An aspartate on one helix of the target, a Rap1a immunity protein domain-containing protein from Pectobacterium, marks this binding site. It belongs to an acidic patch, and the site also offers a tyrosine and a hydrophobic stretch with accessible backbone. The binder is a nanobody, numbered sequentially along its chain, as is the target. All structures and binding effects here are computed and would need confirming by experiment.

Target sequence: MKRLLLVGMLGLSFDTLATETVGNFSDGNDLNQWIKASKKIDQGIESNSDYLIHSRLVGYTTAIFDVGSNANLVCAQISNGVAVEQIVDIVGNYVEKHPEERSKSASRIAMDALIQAFPCKEK

Starting nanobody: DVQLVESGGGLVQAGGSLRLSCAASGFRVSRSEMYWGRQAPGKGREWVSGIRPGRRGTAYASSVKGRFTISRDNAKNTLYLQMNNLKPEDTALYYCAKLDLFVGGQEIYWGQGTQVTVSS

Structure prediction before any mutation:
């Protein structure tokens, strides 16, 4: 830990700053906008920025998949050949079907969608 | 399941034209990096042309540039190769391919191919 920024701030301490979280960078409304960019690509009406936004969606959802897999929360069978496009669709469909959840963090929404699609428990 | 089915090959006289088709299923051509490759008898596979998602661009091997045109129809989920001014050295089995990204890796997925024979 060589670069823990101390906010040495009047009236604040490390413990206070350490327990105060910066919210999530993205929420479900952001995910929904990124999904719209992907759909524009499918329809051939995309702007140049839509490619970058689609790539962001792909990178985001696959990163959440990795976190969930490493934490044993998401259990995809590698022998089944789970495609990246499938992972993106699972998250996108979940966001579209659950507008009431779009105020939640994007990472929580994506994780919930992936856990539901690739459950680890078996009986 | 990913499936790539090539068609449109055949026998053609030198200087002639052919249009190859690659019908895709199990994924969106619109979102995929896709290729045409070919394999002449007794040779390894040669990259011929590539197309990026959307309108991000196309690329060609120097041996076919100016004669071949790669394109796609997103609504039909189909990739094309228009081949003009064909030469005997273009004789090969032509494959379409996609870059396939999976959990834990990536690989090139190839179709079965369609034969193109260019006679003198």
């Amino acid at each position: 830990m060589k670069r823990l920024l101390l906010v040495g701030m009047l009236g604040l301490s490390f413990d206070t700053l350490a327990t105060e979280t910066v919210g999530n960078f993205s929420d479900g409304n952001d995910l929904n906008q990124w999904i719209k960019a992907s759909k524009k690509i499918d329809q051939g009406i995309e702007s140049n920025s839509d490619y970058l936004i689609h790539s962001r969606l792909v990178g985001y959802t696959t990163a959440i998949f990795d976190v969930g897999s490493n934490a044993n929360l998401v259990c995809a069978q590698i022998s089944n050949g789970v495609a990246v496009e499938q992972i993106v669709d699972i998250v996108g469909n979940y966001v579209e079907k659950h507008p009431e959840e779009r105020s939640k963090s994007a990472s929580r929404i994506a994780m919930d969608a992936l856990i539901q699609a690739f459950p680890c428990k078996e009986k | 399941d990913v499936q790539l089915v090539e068609s449109g090959g055949g026998l053609v006289q030198a200087g002639g034209s052919l249009r190859l088709s690659c019908a895709a299923s199990g994924f969106r051509v619109s979102r995929s990096e896709m290729y045409w490759g070919r394999q002449a008898p007794g040779k390894g596979r040669e990259w011929v042309s590539g197309i990026r998602p959307g309108r991000r661009g196309t690329a060609y091997a120097s041996s076919v540039k100016g004669r071949f045109t790669i394109s796609r129809d997103n609504a039909k989920n189909t990739l094309y190769l228009q081949m003009n001014n064909l030469k005997p050295e273009d004789t090969a089995l032509y494959y379409c391919a996609k870059l396939d990204l999976f959990v834990g890796g990536q690989e090139i997925y190839w179709g079965q191919g369609t034969q193109v024979t260019v006679s003198s």

In the starting model, the binder's CDR1 meets that aspartate, D42, along with target E85 and D89. CDR2 lies against target Y51, and CDR3 runs along target V82 to V84. Each trial mutates the parent sequence, meaning the best design so far, and is compared with it.

The binder with G54F+R55N is predicted to be a weaker hit than the parent sequence. In CDR2, G54 grazes target I41, E46 and Y51, while R55 hydrogen-bonds to the backbone of target G44. The variant cannot be placed reliably, so crowding by phenylalanine is only one possible cause.

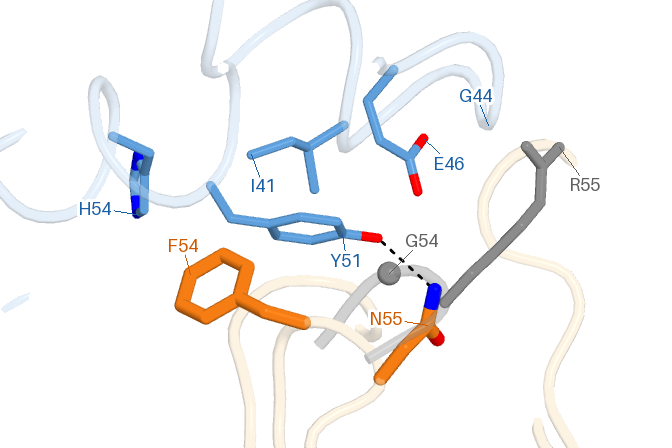
G54F+R55N near target I41, G44, E46 and Y51, with old side chains gray, new ones orange and target residues blue. Here and below, any dashes link polar atoms that lie close in one sampled model; the discussion ignores those that don't recur across predictions.

Once R28M+S30T is introduced, the nanobody is expected to bind more weakly. In CDR1, R28 forms salt bridges with target D42, E85 and D89, and S30 hydrogen-bonds to D42. Methionine cannot supply that charge, but without a dependable model of the variant, neither mutation can be singled out.

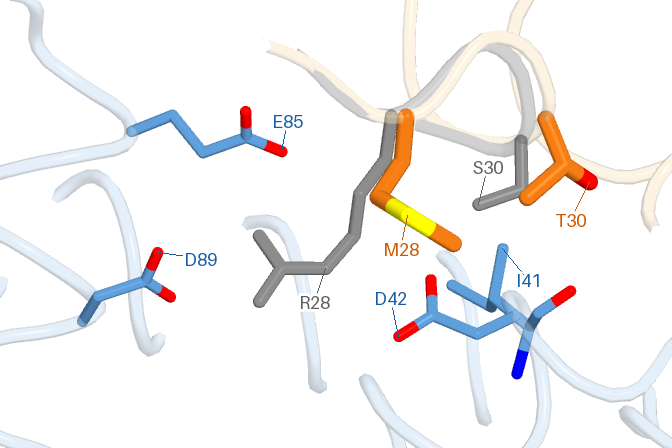
R28M+S30T overlaid on the parent's pose, near target D42, E85 and D89.

For L101N+V103I, the predicted binding verdict is unfavorable. In CDR3, L101 rests on target V84 and V103 on target F65 and V82, and both make backbone hydrogen bonds. Polar asparagine may suit the valine surface poorly, though the variant's position is uncertain.

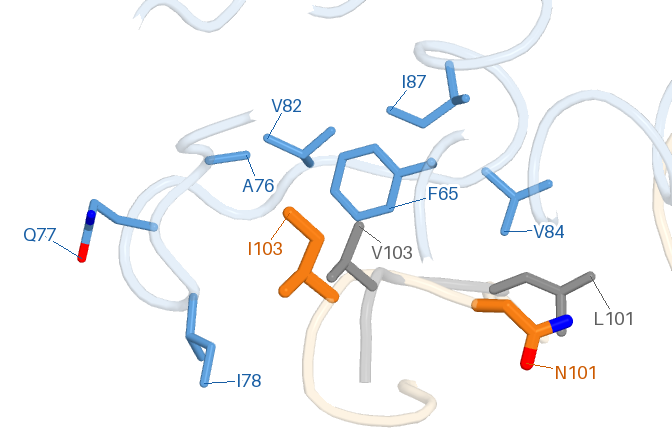
L101N+V103I near target F65, V82 and V84.

With R55G+R56G, the binder is modelled as a weaker hit. Glycines remove the R55 side chain that reaches target G44 and the R56 side chain that leans on target Y51. They may also loosen CDR2, although no trustworthy structure emerges to show it.

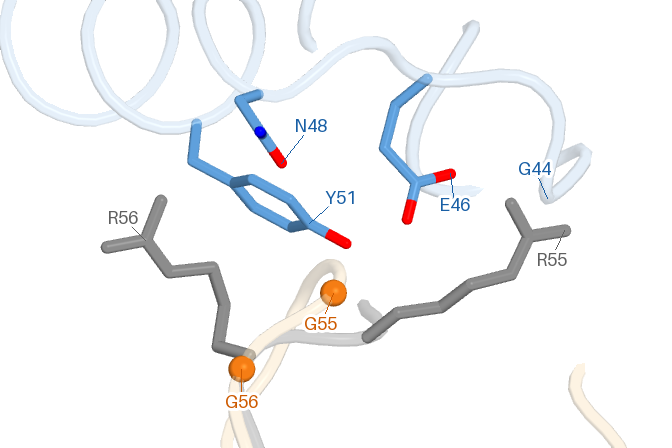
R55G+R56G overlaid on the parent's pose, near target G44, E46 and Y51.

Introducing R31I+F102L weakens predicted binding, so the starting design remains the parent sequence. Binder R31 pairs with target D42 and lies against S38 and H54, while binder F102 covers target A83. Losing the positive charge is a plausible cause, but the new contacts are unresolved.

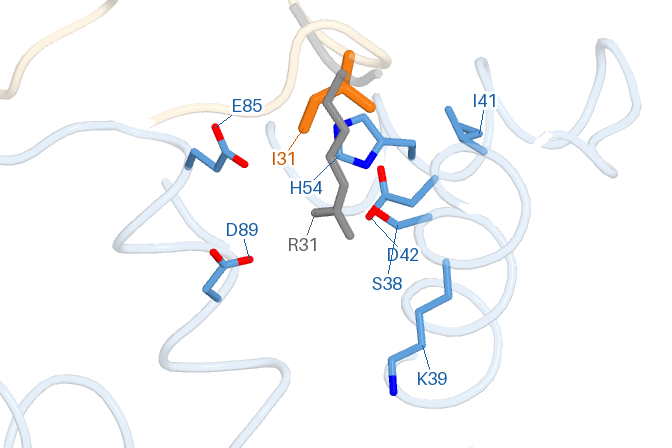
R31I near target S38, D42, H54 and D89.

The computed verdict on D100E+L101R is favorable, and both mutations are carried forward. Binder D100 has no steady partner, whereas E100 brushes target A83. R101 keeps leucine's backbone hydrogen bond and packing with target V84, as arginine's long aliphatic stem allows. Elsewhere, binder R31 gains a salt bridge to target D89, and binder P53 replaces R56 against target Y51. The benefit may therefore come from a small adjustment across the interface.

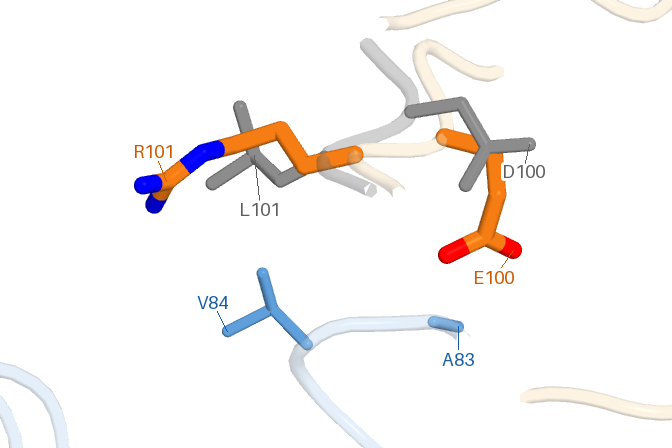
D100E+L101R beside target A83 and V84.

The binder with R55S+F102L is a stronger predicted hit and becomes the parent sequence. Serine only skims target N48, where arginine was packed. Leucine retains phenylalanine's contacts with target G81 and A83 but gives up V82, and binder R28 settles against target D42. The lighter contacts at the mutated positions do not readily explain the gain.

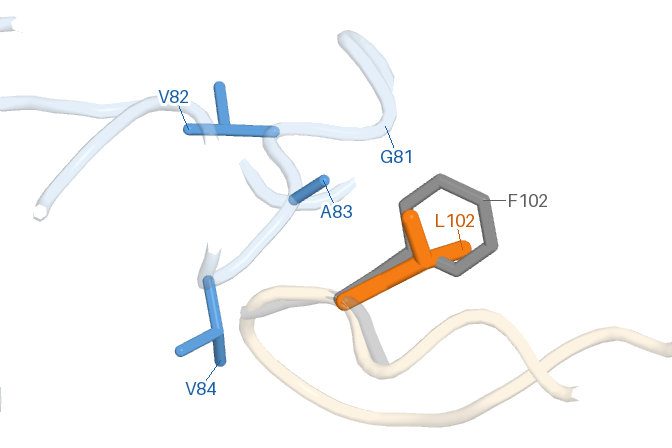
F102L beside target G81, V82 and A83.

Once S30G+V103I is introduced, the nanobody is predicted to bind far more tightly, and both mutations are kept. Glycine gives up serine's hydrogen bond to target D42 and only grazes I41 and Y51. Isoleucine preserves valine's packing with target F65 and V82 and its backbone bond to V82. Framework N74 also gains a hydrogen bond to target E46. Glycine may permit a closer approach, or isoleucine may fill the hydrophobic surface better, but this trial cannot separate the two.

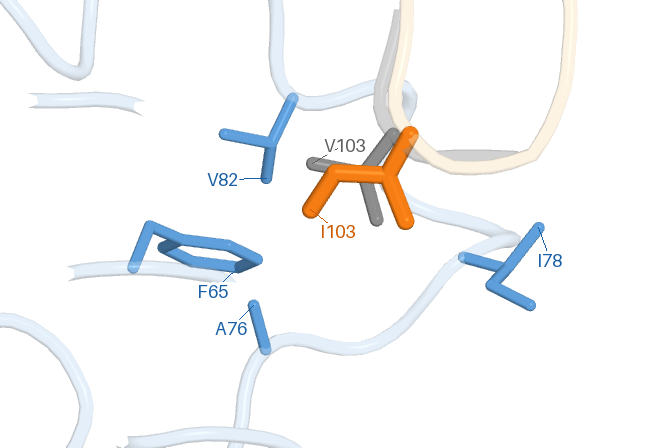
V103I among target F65, A76, I78 and V82.

Looking at L102D+I103F, the modelled verdict is unfavorable. Aspartate trades leucine's contact with target A83 for G81 and V82, including a hydrogen bond to the V82 backbone. Phenylalanine keeps target F65 and the backbone pairing, but its packing shifts from V82 to S69. A charge or a bulky ring may fit this largely nonpolar stretch poorly.

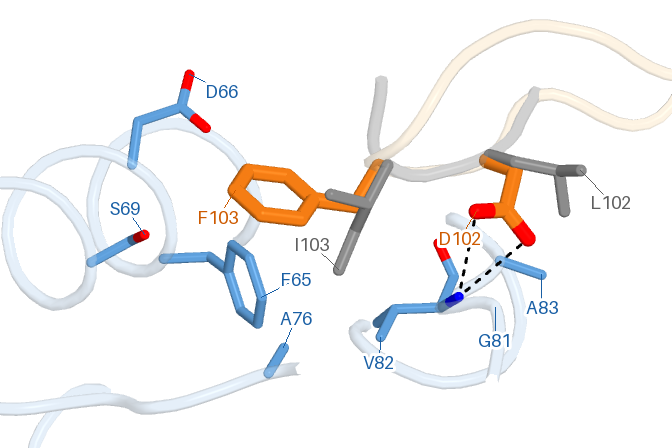
L102D+I103F near target F65, S69, G81 and V82.

The binder carrying R31L+P53F is computed to be a far weaker hit. Leucine touches target I41 and H54 but loses arginine's salt bridges to D42 and D89, and binder R28 also loses its bridge to D42. Phenylalanine sits on target Y51 as proline does. The lost charge pairing looks like a likely contributor.

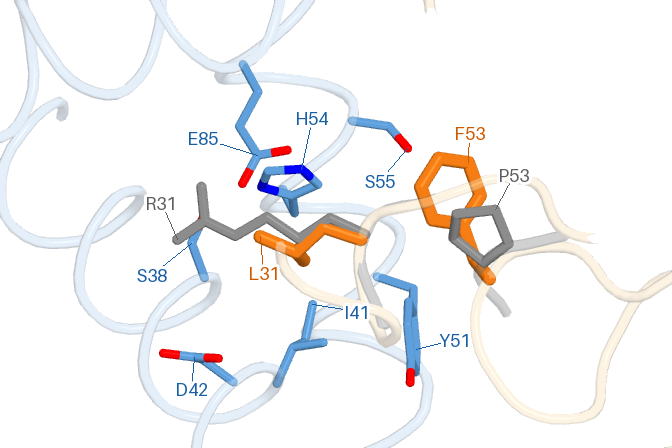
R31L+P53F near target I41, D42, Y51 and H54.

With P53F+S55G in place, predicted binding is weaker. The ring reaches target H54 as well as Y51, while glycine loses serine's faint contact with target N48. Both variants containing F53 fall behind, suggesting that proline's compact, rigid shape suits CDR2, though neither tests that mutation alone.

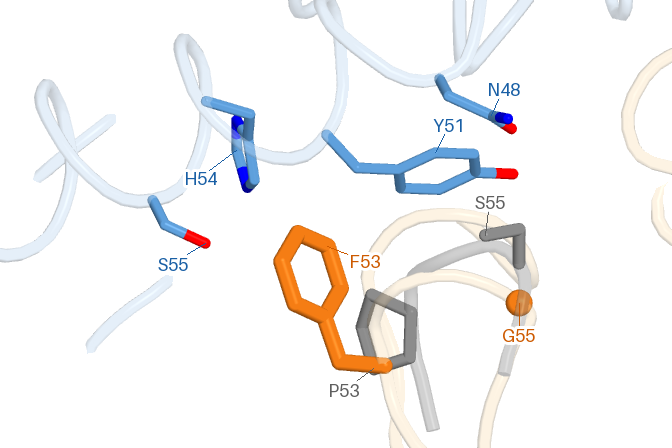
P53F+S55G near target N48, Y51 and H54.

For S32G+L102D, the predicted verdict is strongly unfavorable. Glycine drops serine's slight contact with target E85, and aspartate again moves from target A83 to G81 and V82. Binder R28 loses its bridges to target E85 and D89, binder N74 loses its bond to target E46, and binder E100 ends up near the like-charged E85. Extra negative charge may be costly beside an acidic site, and glycine could also unsettle CDR1.

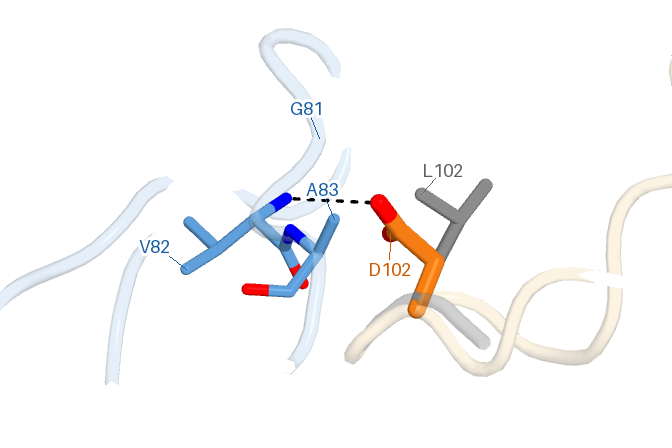
L102D beside target G81, V82 and A83.

The binder with R28N+E100F is a comparable hit in the predictions, so the parent sequence stays. Asparagine touches target D42 but forms none of arginine's salt bridges. F100 lies against target E85, where E100 lay against A83, and binder K98 gains a bridge to E85. That pairing and the removal of a negative charge may offset the loss, illustrating how a level result can hide opposing effects.

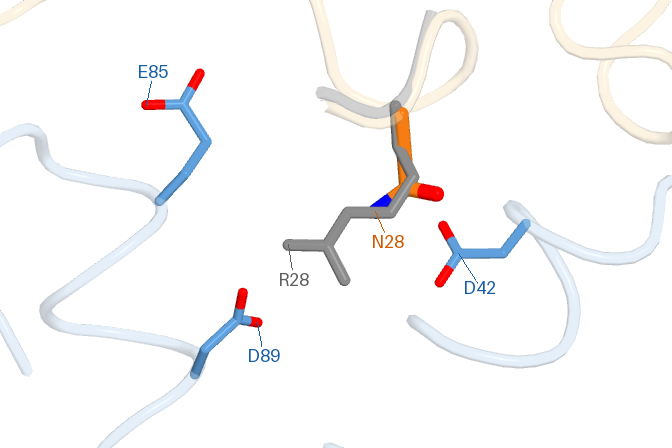
R28N near target D42, E85 and D89.

Once R28Y+S32H is introduced, binding is expected to weaken. Tyrosine retains contact with target D42 but forfeits the salt bridges. Histidine meets target E85 more fully than serine does, and binder R31 gains a bridge to E85, while binder N74 loses its bond to the backbone of target I41. Here the new contacts apparently fall short of replacing the old.

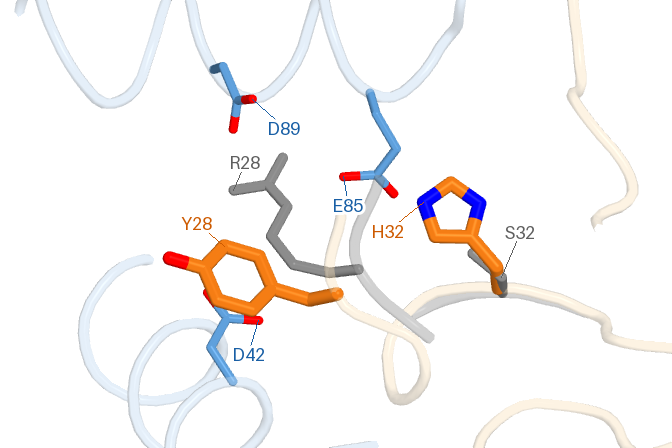
R28Y+S32H near target D42, E85 and D89.

The computed verdict for R31Y+R101Y is unfavorable. Y31 spreads over target S38, I41, D42, H54 and E85 and hydrogen-bonds to the S38 backbone, but the salt bridges to D42 and D89 disappear. Y101 keeps arginine's contacts with target V84. Broad packing seems a poor substitute for charge at position 31.

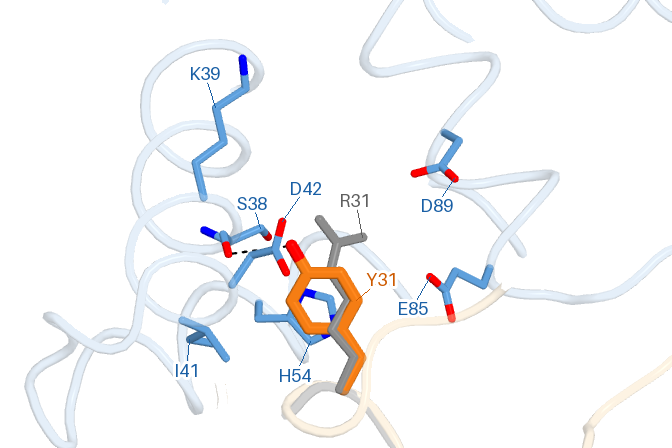
R31Y among target S38, I41, D42, H54 and E85.

With S55F+I103V, the binder is modelled as a comparable hit, and the parent sequence is retained. Phenylalanine expands serine's light touch into packing with target E46, S47, N48 and Y51. Valine keeps isoleucine's partners, while binder R28 loses its bridges to target E85 and D89. Gains and losses may cancel, or both mutations may matter little.

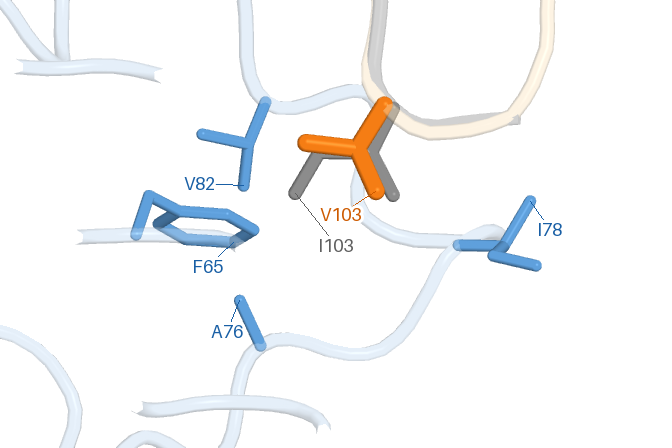
I103V among target F65, A76, I78 and V82.

Introducing G30Y+G54M makes predicted binding far weaker. Both glycines sit at the edge of target Y51, and G30 also brushes target I41. No reliable arrangement is found for the variant, so a lack of room for large side chains remains an inference.

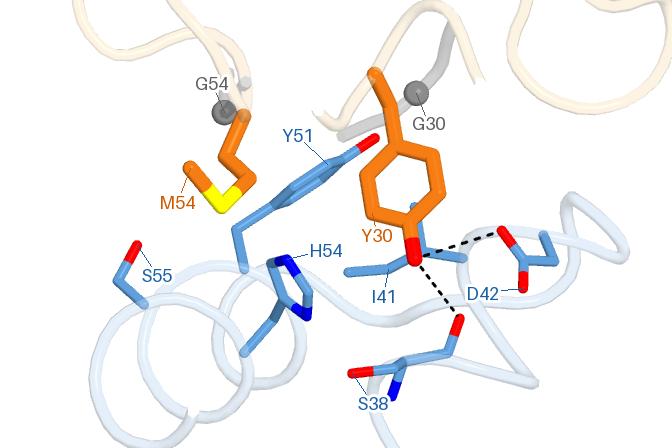
G30Y+G54M near target I41, D42, Y51 and H54.

The best design overall carries S30G+R55S+D100E+L101R+F102L+V103I. It is predicted to bind far better than the start, and its interface is modelled with confidence.

Final nanobody: DVQLVESGGGLVQAGGSLRLSCAASGFRVGRSEMYWGRQAPGKGREWVSGIRPGSRGTAYASSVKGRFTISRDNAKNTLYLQMNNLKPEDTALYYCAKLERLIGGQEIYWGQGTQVTVSS

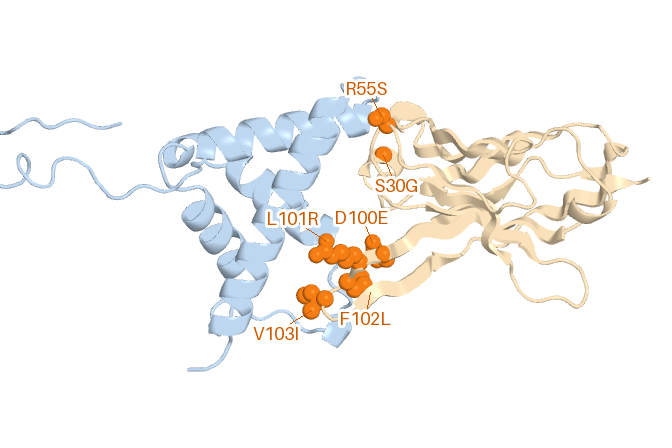
The final complex, with the target pale blue, the binder pale orange and side chains that differ from the start as orange spheres.

The predictions favor a binder that brings positive charge to the target's D42, E85 and D89. Binder R31 is the clearest case, since every variant replacing it fares worse. R28 serves the same patch, though one variant holds level without it when K98 pairs with target E85.

In CDR3, they favor backbone hydrogen bonds from binder positions 101 and 103 to target V84 and V82, supported by side chains with aliphatic surface: arginine at 101, leucine at 102, and isoleucine or possibly valine at 103 against target F65. Around target Y51, they favor glycine at binder positions 30 and 54 and proline at 53, with framework R72 and N74 supplying hydrogen bonds to the tyrosine. Position 55 appears more tolerant.

The changes to avoid are uncharged replacements at binder position 31, bulky residues at 30, 53 and 54, and aspartate at 102. Because every trial pairs its mutations, these preferences are inferences about individual positions, each worth testing on its own.